# Shaping a nanobody against a Roadblock/LC7 domain

How does a binder grip a helical surface where leucines and alanines lie beside charged side chains? It has to cover the nonpolar groups without stranding charges away from water. The target here is a bacterial Roadblock/LC7 domain-containing protein, and the binder is a nanobody.

Target: MDANALIDRLFALSSQIRYVAVRAADGVTMRERAGIADASASESDRYEELLVNPTLLTLVRQRGDIDCGGMRYVLIRYGRFFQFVRPLRDGHVSVAIEADADVLALAGDLDALLDAPL

Starting design: QLQLVESGGGLVQAGGSLRLSCTASGSTVLMGWFRQGPGKEREFVASIISSTGNTYYVDSVKGRFTISRDNAKNTLYLQMNSLKSEDTAVYYCAAVAPDSSDDGAHWGKGTRVTVSS

The predicted pose of the binder on its target:
């Protein structure tokens, strides 16, 4: 699946999605919701997607494979937003979500939307 | 290939109501409505998840618009009440198919809604 196509799918879910990134074997594609006021710096986004999220997913996947039935996704509460991070076959998806969202419902729907074969 | 056909647009007075419909040719995991006003970018309006029935709305339409789906007819609806001039736009049906080999979201051709004062 094309990274931009996947990003389009995810933005169709809710206006409370601030940002989507897709990391695949050939790089990282990142997109913010149009007109977002409090966008993070692109260097911070690259640090997040190239270092932080892959490291986090590696550790959580290893732990989950022991006796937790694997991993599904990670939710992170940052001060200004939630971050949803989920592995793909050859990378990951991360989604920033407004702090006032019903993040558990939205995370469940995101997980289901990504559960289709990729 | 998933096809989406919208209907129900038209001219309506402010404070009035309209109901938009969108029929999908196949299975979907997500359906929704976007709109594009004159000189504006296309914006999210509402969505509904096929499996859970969960609904999402942009803040400007909460309490006025209701998204719903008739699974037997494979048809998405948008009930628009208390319409305002700022709701004037072309409304597009959007859907996400369950097969991950499909790219992105699928779009209808749109149905025009004009709200006059």
């Amino acid at each position: 699946m094309d990274a931009n196509a996947l990003i389009d799918r995810l933005f169709a879910l809710s206006s409370q999605i601030r940002y989507v990134a897709v990391r695949a074997a050939d790089g990282v594609t990142m997109r913010e919701r149009a007109g977002i006021a409090d966008a993070s710096a692109s260097e911070s986004d690259r640090y997040e997607e190239l270092l932080v999220n892959p490291t986090l997913l590696t550790l959580v996947r290893q732990r989950g494979d022991i006796d937790c039935g694997g991993m599904r996704y990670v939710l992170i509460r940052y001060g200004r937003f939630f971050q949803f991070v989920r592995p793909l076959r050859d990378g990951h998806v991360s989604v920033a979500i407004e702090a006032d969202a019903d993040v558990l419902a939205l995370a469940g729907d995101l997980d289901a939307l990504l559960d289709a074969p990729l | 290939q998933l096809q989406l056909v919208e209907s129900g647009g038209g001219l309506v007075q402010a404070g009035g109501s309209l109901r938009l419909s969108c029929t999908a040719s196949g299975s979907t995991v997500l359906m929704g409505w976007f709109r594009q006003g004159p000189g504006k970018e296309r914006e999210f309006v509402a969505s509904i998840i096929s499996s859970t029935g969960n609904t999402y709305y942009v803040d400007s339409v909460k309490g006025r618009f209701t998204i719903s789906r008739d699974n037997a007819k494979n048809t998405l609806y948008l009930q628009m009440n208390s319409l305002k001039s700022e709701d004037t736009a072309v409304y597009y049906c959007a859907a996400v198919a369950p097969d991950s080999s499909d790219d992105g979201a699928h779009w209808g051709k749109g149905t025009r809604v004009t709200v006059s004062s």

All structures and outcomes here are computed, and none rests on a binding measurement. Numbering runs sequentially along each chain, not by an antibody scheme. Mutations are always in the binder and are made on the parent, the best design so far, which is replaced only when a design improves on it.

## Design 1

What does I to F at position 49 do, where isoleucine rests against target L13 and D109?

Result: Predicted binding is much stronger, and this becomes the parent. F49 keeps both contacts and adds target A112 and L113, so the larger ring probably covers more nonpolar surface. Elsewhere, binder S100 gains a backbone hydrogen bond to target R9, while binder V29 leaves target L113.

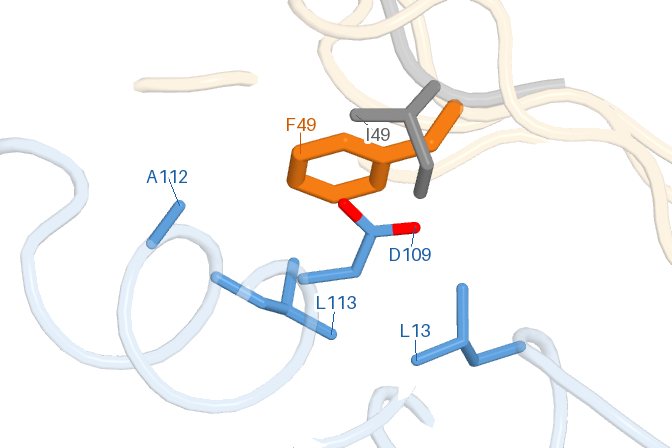
I to F at position 49, with the old side chain gray, the new orange, and target L13, D109, A112 and L113 blue. In every panel, a dashed line is a polar contact in that particular model; the text counts only contacts that most of the models share.

## Design 2

What follows from P to A at position 98 with G to D at position 104? The proline grazes target A116 and P117, the glycine target A5, D8 and R9.

Result: The calculation strongly disfavors the pair and finds no reliable pose. Altered loop shape or repulsion from target D8 could be responsible.

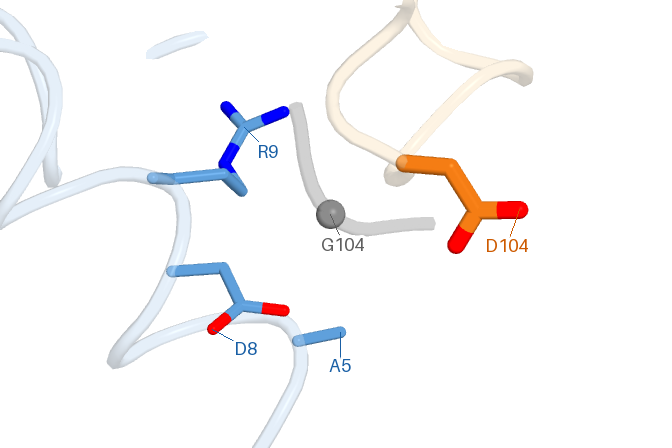
G to D at position 104, overlaid on the parent's pose near target A5, D8 and R9.

## Design 3

How does F to Y at position 49 fare, where the ring meets target L13, D109, A112 and L113?

Result: It is predicted to bind far worse, with no dependable placement. The added hydroxyl may be costly to bury among these largely nonpolar neighbors.

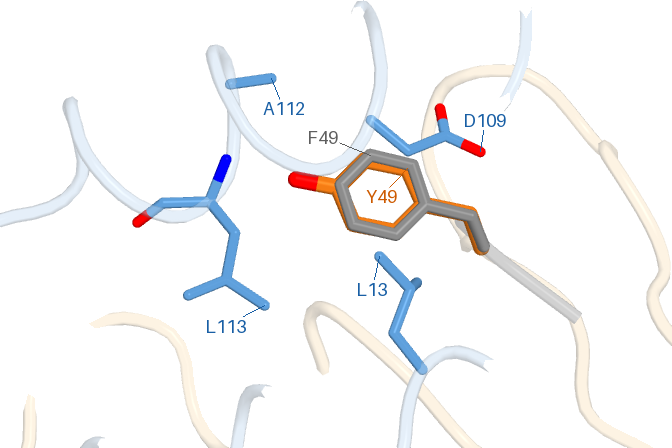
F to Y at position 49, beside target L13, D109, A112 and L113.

## Design 4

Binder S101 lies against target L118. What does S to D at position 101 do?

Result: The mutation is predicted to weaken binding. D101 has no stable partner, and binder S100 loses its bond to target R9. The target's nearby terminal carboxylate may repel the new charge.

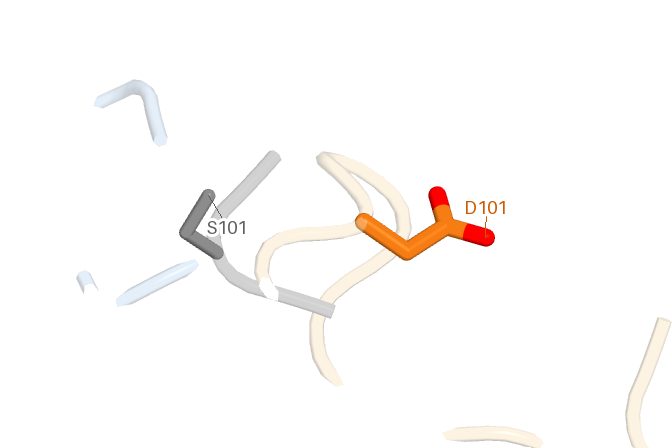
S to D at position 101, with no target residue close enough to draw.

## Design 5

What happens with Y to I at position 56? The tyrosine contacts target L13, S14 and L106 and hydrogen-bonds to target D109.

Result: Predicted binding is much weaker. The binder adopts another pose, with I56 against target R9, A12 and L13, suggesting that tyrosine helps set the orientation.

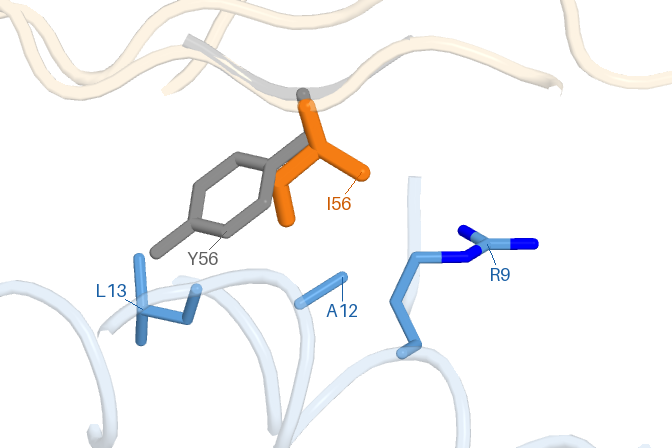
Y to I at position 56, in the new pose beside target R9, A12 and L13.

## Design 6

What about G to L at position 104, where glycine only brushes target A5, D8 and R9?

Result: This is predicted to be highly deleterious, and no trustworthy pose emerges. The loop may need glycine's small size or backbone freedom.

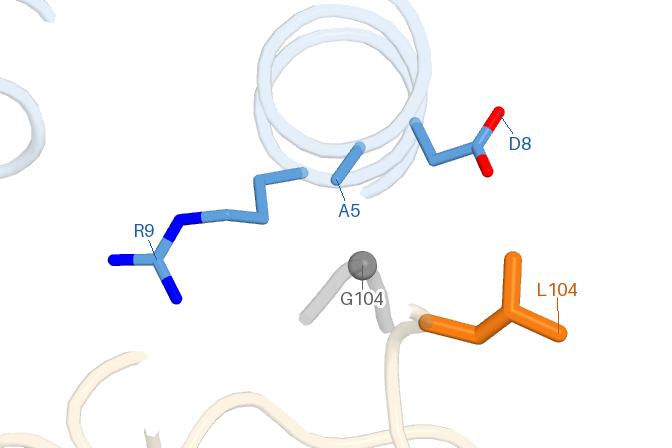
G to L at position 104, overlaid on the parent's pose near target A5, D8 and R9.

## Design 7

Binder N54 touches and hydrogen-bonds to target D109. How does N to L at position 54 fare?

Result: The design is predicted to bind much worse, and its placement is uncertain. Leucine is similar in size but cannot donate a hydrogen bond, probably leaving the carboxylate less well satisfied.

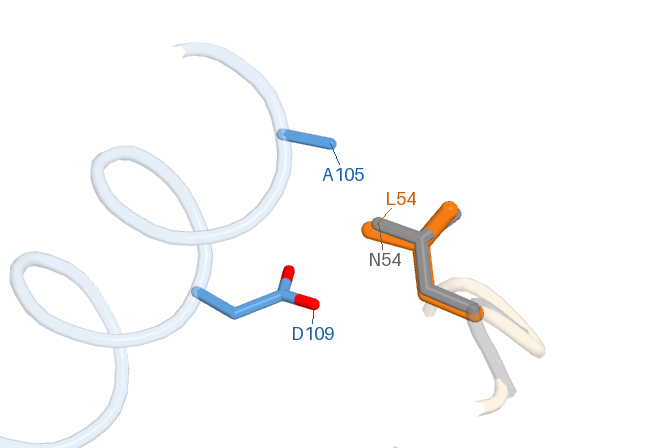
N to L at position 54, overlaid on the parent's pose near target A105 and D109.

## Design 8

What comes of F to M at position 49 with D to A at position 102? The phenylalanine contacts target L13, D109, A112 and L113, while the aspartate skims target M1, D2 and A5.

Result: The pair is predicted to strengthen binding, and both mutations carry forward. M49 keeps the ring's partners except target A112, and A102 stays peripheral. Binder L30 gains contact with target L113, and binder Y56 with target D109, though the bond from binder S100 to target R9 is lost. Flexible methionine may fit better, or removing a charge near target D2 may help; the effects are not separated.

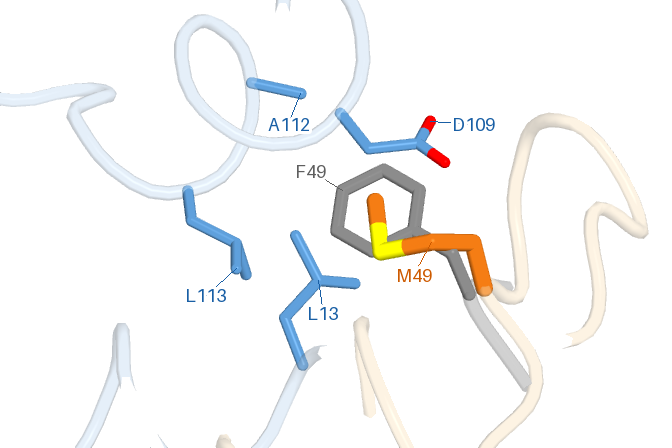
F to M at position 49, beside target L13, D109, A112 and L113.

## Design 9

What if Y to L at position 56 accompanies A to S at position 102? The tyrosine contacts target L13, S14 and L106 and bonds to target D109; the alanine grazes target D2 and A5.

Result: Predicted binding is far weaker, without a credible pose. Design 5 makes the loss of tyrosine the likelier cause, though serine may contribute.

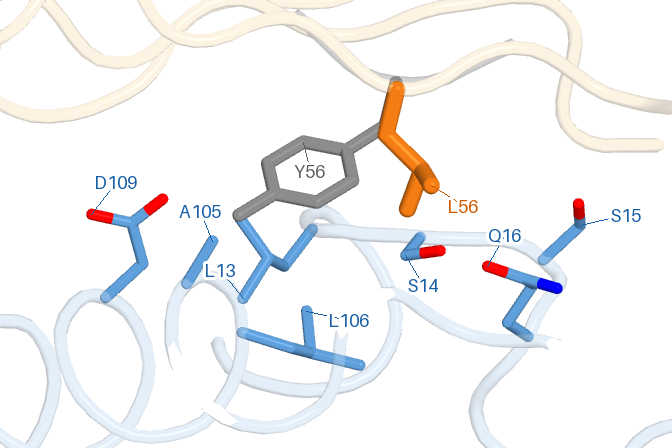
Y to L at position 56, overlaid on the parent's pose near target L13, S14, L106 and D109.

## Design 10

Binder A105 scarcely reaches target D8. What does A to V at position 105 change?

Result: The design is predicted to bind better and becomes the parent. V105 now sits against target D8, its extra methyl groups probably closing a gap at the interface's edge.

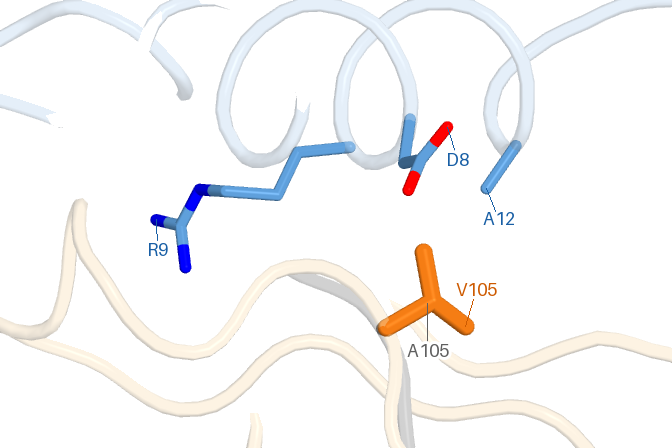
A to V at position 105, beside target D8, R9 and A12.

## Design 11

How do L to Q at position 30 and Y to R at position 56 fare together? The leucine covers target A12, L13 and L113, and the tyrosine meets target L13, S14, L106 and D109.

Result: The calculation disfavors the pair. Q30 hydrogen-bonds to the backbone of target A12, while R56 bonds to that of target A105 and forms a salt bridge with target D109. Binder A97 loses its bond to target R9. The new bonds may not repay the cost of stripping water from polar groups.

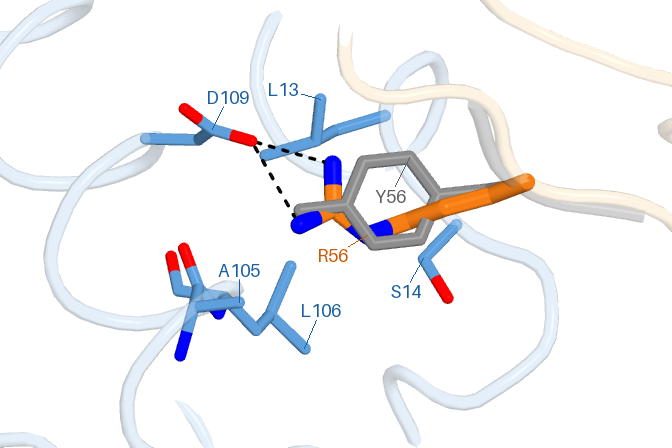
Y to R at position 56, beside target L13, S14, A105, L106 and D109.

## Design 12

Binder V96 leans on target R9. What follows from V to D at position 96?

Result: The mutation is predicted to be neutral. D96 forms a salt bridge with target R9, but binder A97 loses its backbone bond to that arginine, so gain and loss may cancel.

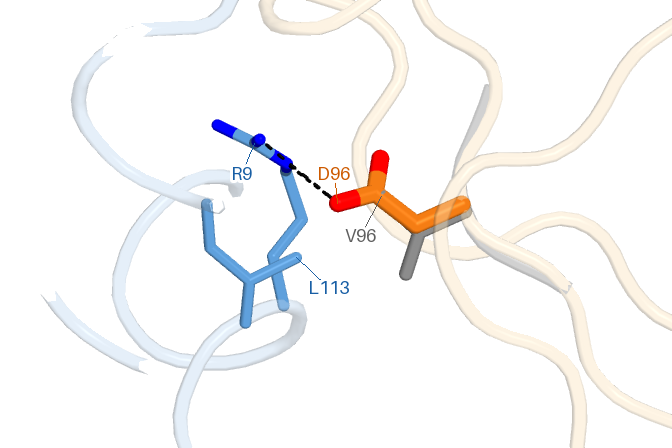
V to D at position 96, with target R9 and L113.

## Design 13

What does Y to W at position 56 do, where tyrosine meets target L13, S14, L106 and D109?

Result: Predicted binding is about the same. W56 covers similar ground, adds target A105 and still hydrogen-bonds to target D109. Its ring NH apparently substitutes for the hydroxyl.

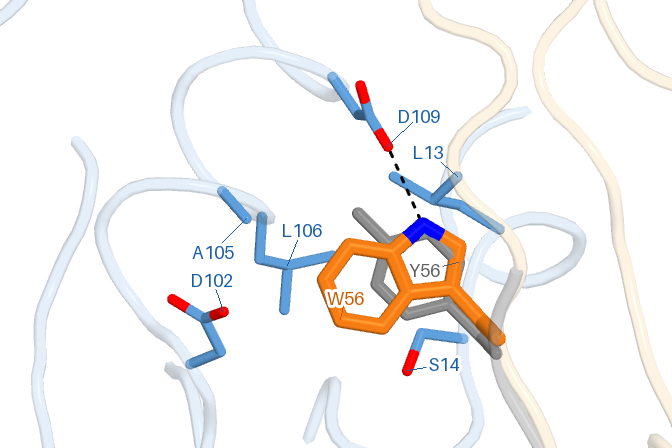
Y to W at position 56, beside target L13, S14, A105, L106 and D109.

## Design 14

How does Y to I at position 56 fare in the current parent, whose tyrosine spans target L13, S14, L106 and D109?

Result: It is again predicted to weaken binding greatly. I56 reaches only target L13 and S14, and both it and binder T52 lack the parent's bonds to target D109. Isoleucine seems too short and nonpolar for this role.

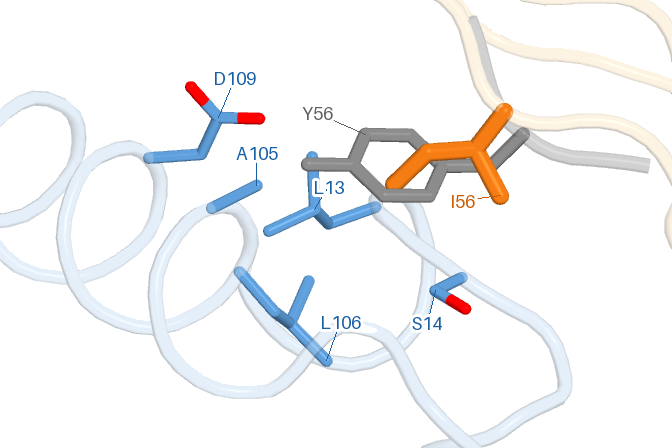
Y to I at position 56, with target L13, S14, L106 and D109.

## Design 15

Binder S101 now lightly contacts target D2, A5 and L6. What does S to H at position 101 do?

Result: Predicted binding is essentially unchanged. H101 rests on target L118 and bonds to its backbone, but a possibly mobile chain end may offer little reward.

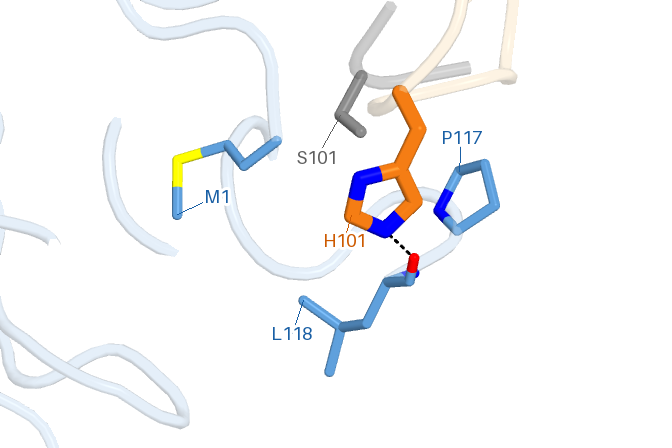
S to H at position 101, with target M1, P117 and L118.

## Design 16

What about S to M at position 47 with Y to F at position 56? The serine hydrogen-bonds to the backbone of target L13, and the tyrosine to target D109.

Result: The pair is predicted to be severely deleterious, leaving no reliable pose. Each mutation removes a bonding hydroxyl, and methionine adds bulk, so neither can be singled out.

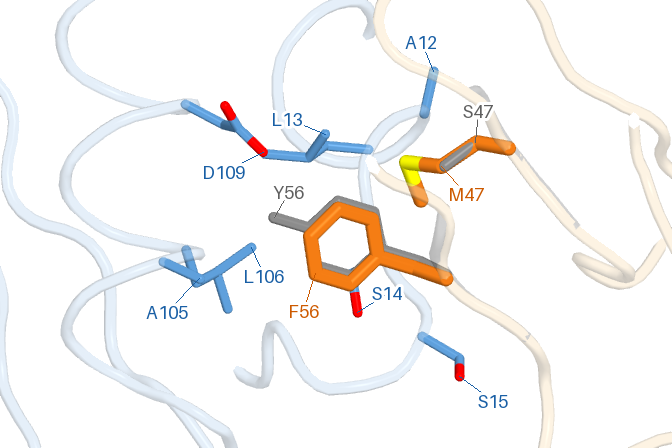
S to M at position 47 and Y to F at position 56, overlaid on the parent's pose near target L13, S14, L106 and D109.

## Design 17

What comes of S to Y at position 101, where serine skims target D2, A5 and L6?

Result: The calculation neither favors nor disfavors it. Y101 lies against target L6 and R9; the contacts do not explain why this brings no gain.

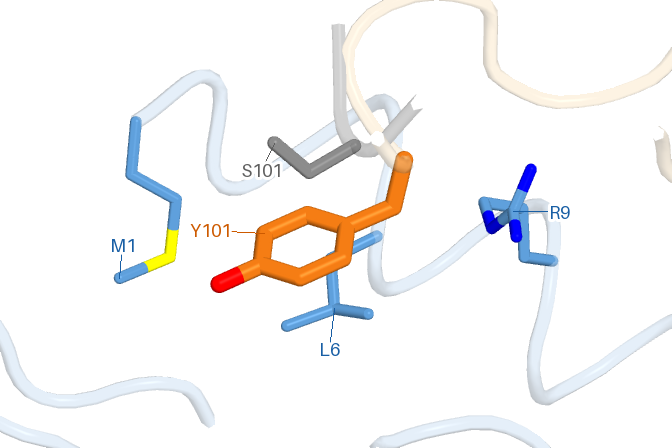
S to Y at position 101, with target M1, L6 and R9.

## Design 18

In this parent, binder S100 makes a backbone hydrogen bond to target R9. What does S to Q at position 100 change?

Result: The design is predicted to bind about equally well. Q100 loses that bond and only brushes target P117 and L118, suggesting that the bond contributes little.

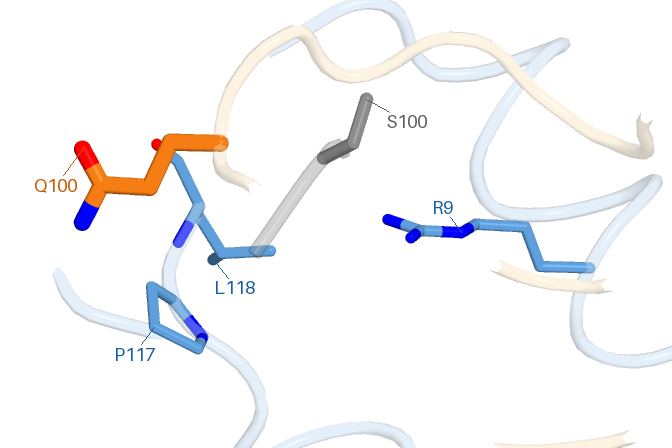
S to Q at position 100, with target R9, P117 and L118.

## Design 19

What does Y to R at position 56 do alone, replacing the ring that meets target L13, S14, L106 and D109?

Result: It is predicted to be neutral. R56 loses target L13 but keeps target S14 and L106, and a salt bridge to target D109 probably compensates. This points to glutamine at position 30 as the liability in design 11.

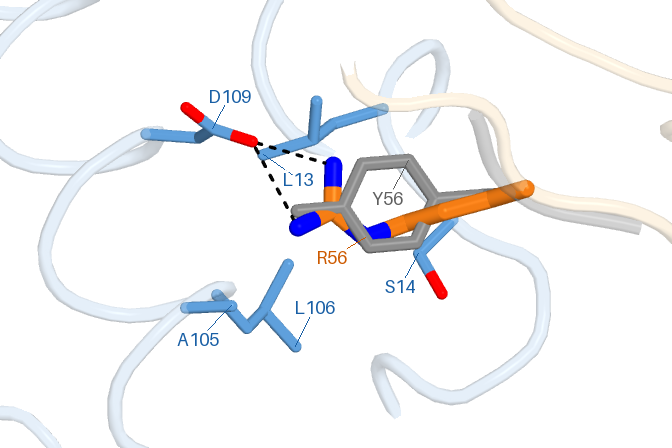
Y to R at position 56, with target L13, S14, L106 and D109.

## What this target wants

The best overall is design 10, predicted to bind far better than the start. It carries I to M at position 49, D to A at position 102 and A to V at position 105.

Final design: QLQLVESGGGLVQAGGSLRLSCTASGSTVLMGWFRQGPGKEREFVASIMSSTGNTYYVDSVKGRFTISRDNAKNTLYLQMNSLKSEDTAVYYCAAVAPDSSADGVHWGKGTRVTVSS

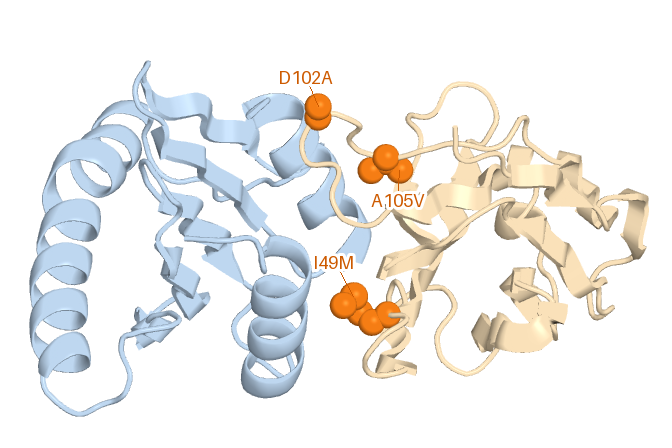
The final complex, with the target pale blue, the binder pale orange and the mutated side chains as orange spheres.

The predictions favor nonpolar cover over target A12, L13 and L113, supplied by binder L30, F34, F44 and M49, with binder S47 bonding to the backbone there. They also favor hydrogen-bond donors around target D109, from binder T52, N54 and a long side chain at position 56, where tyrosine, tryptophan and arginine perform alike. Near target D8 and R9, they favor glycine at binder position 104 and valine at 105, while positions 96, 100 and 101 tolerate some variety.

The calculation argues against tyrosine at binder position 49, leucine at 54 or 104, side chains without a donor at 56, aspartate at 101 and probably glutamine at 30. An added hydrogen bond or salt bridge does not by itself ensure stronger predicted binding.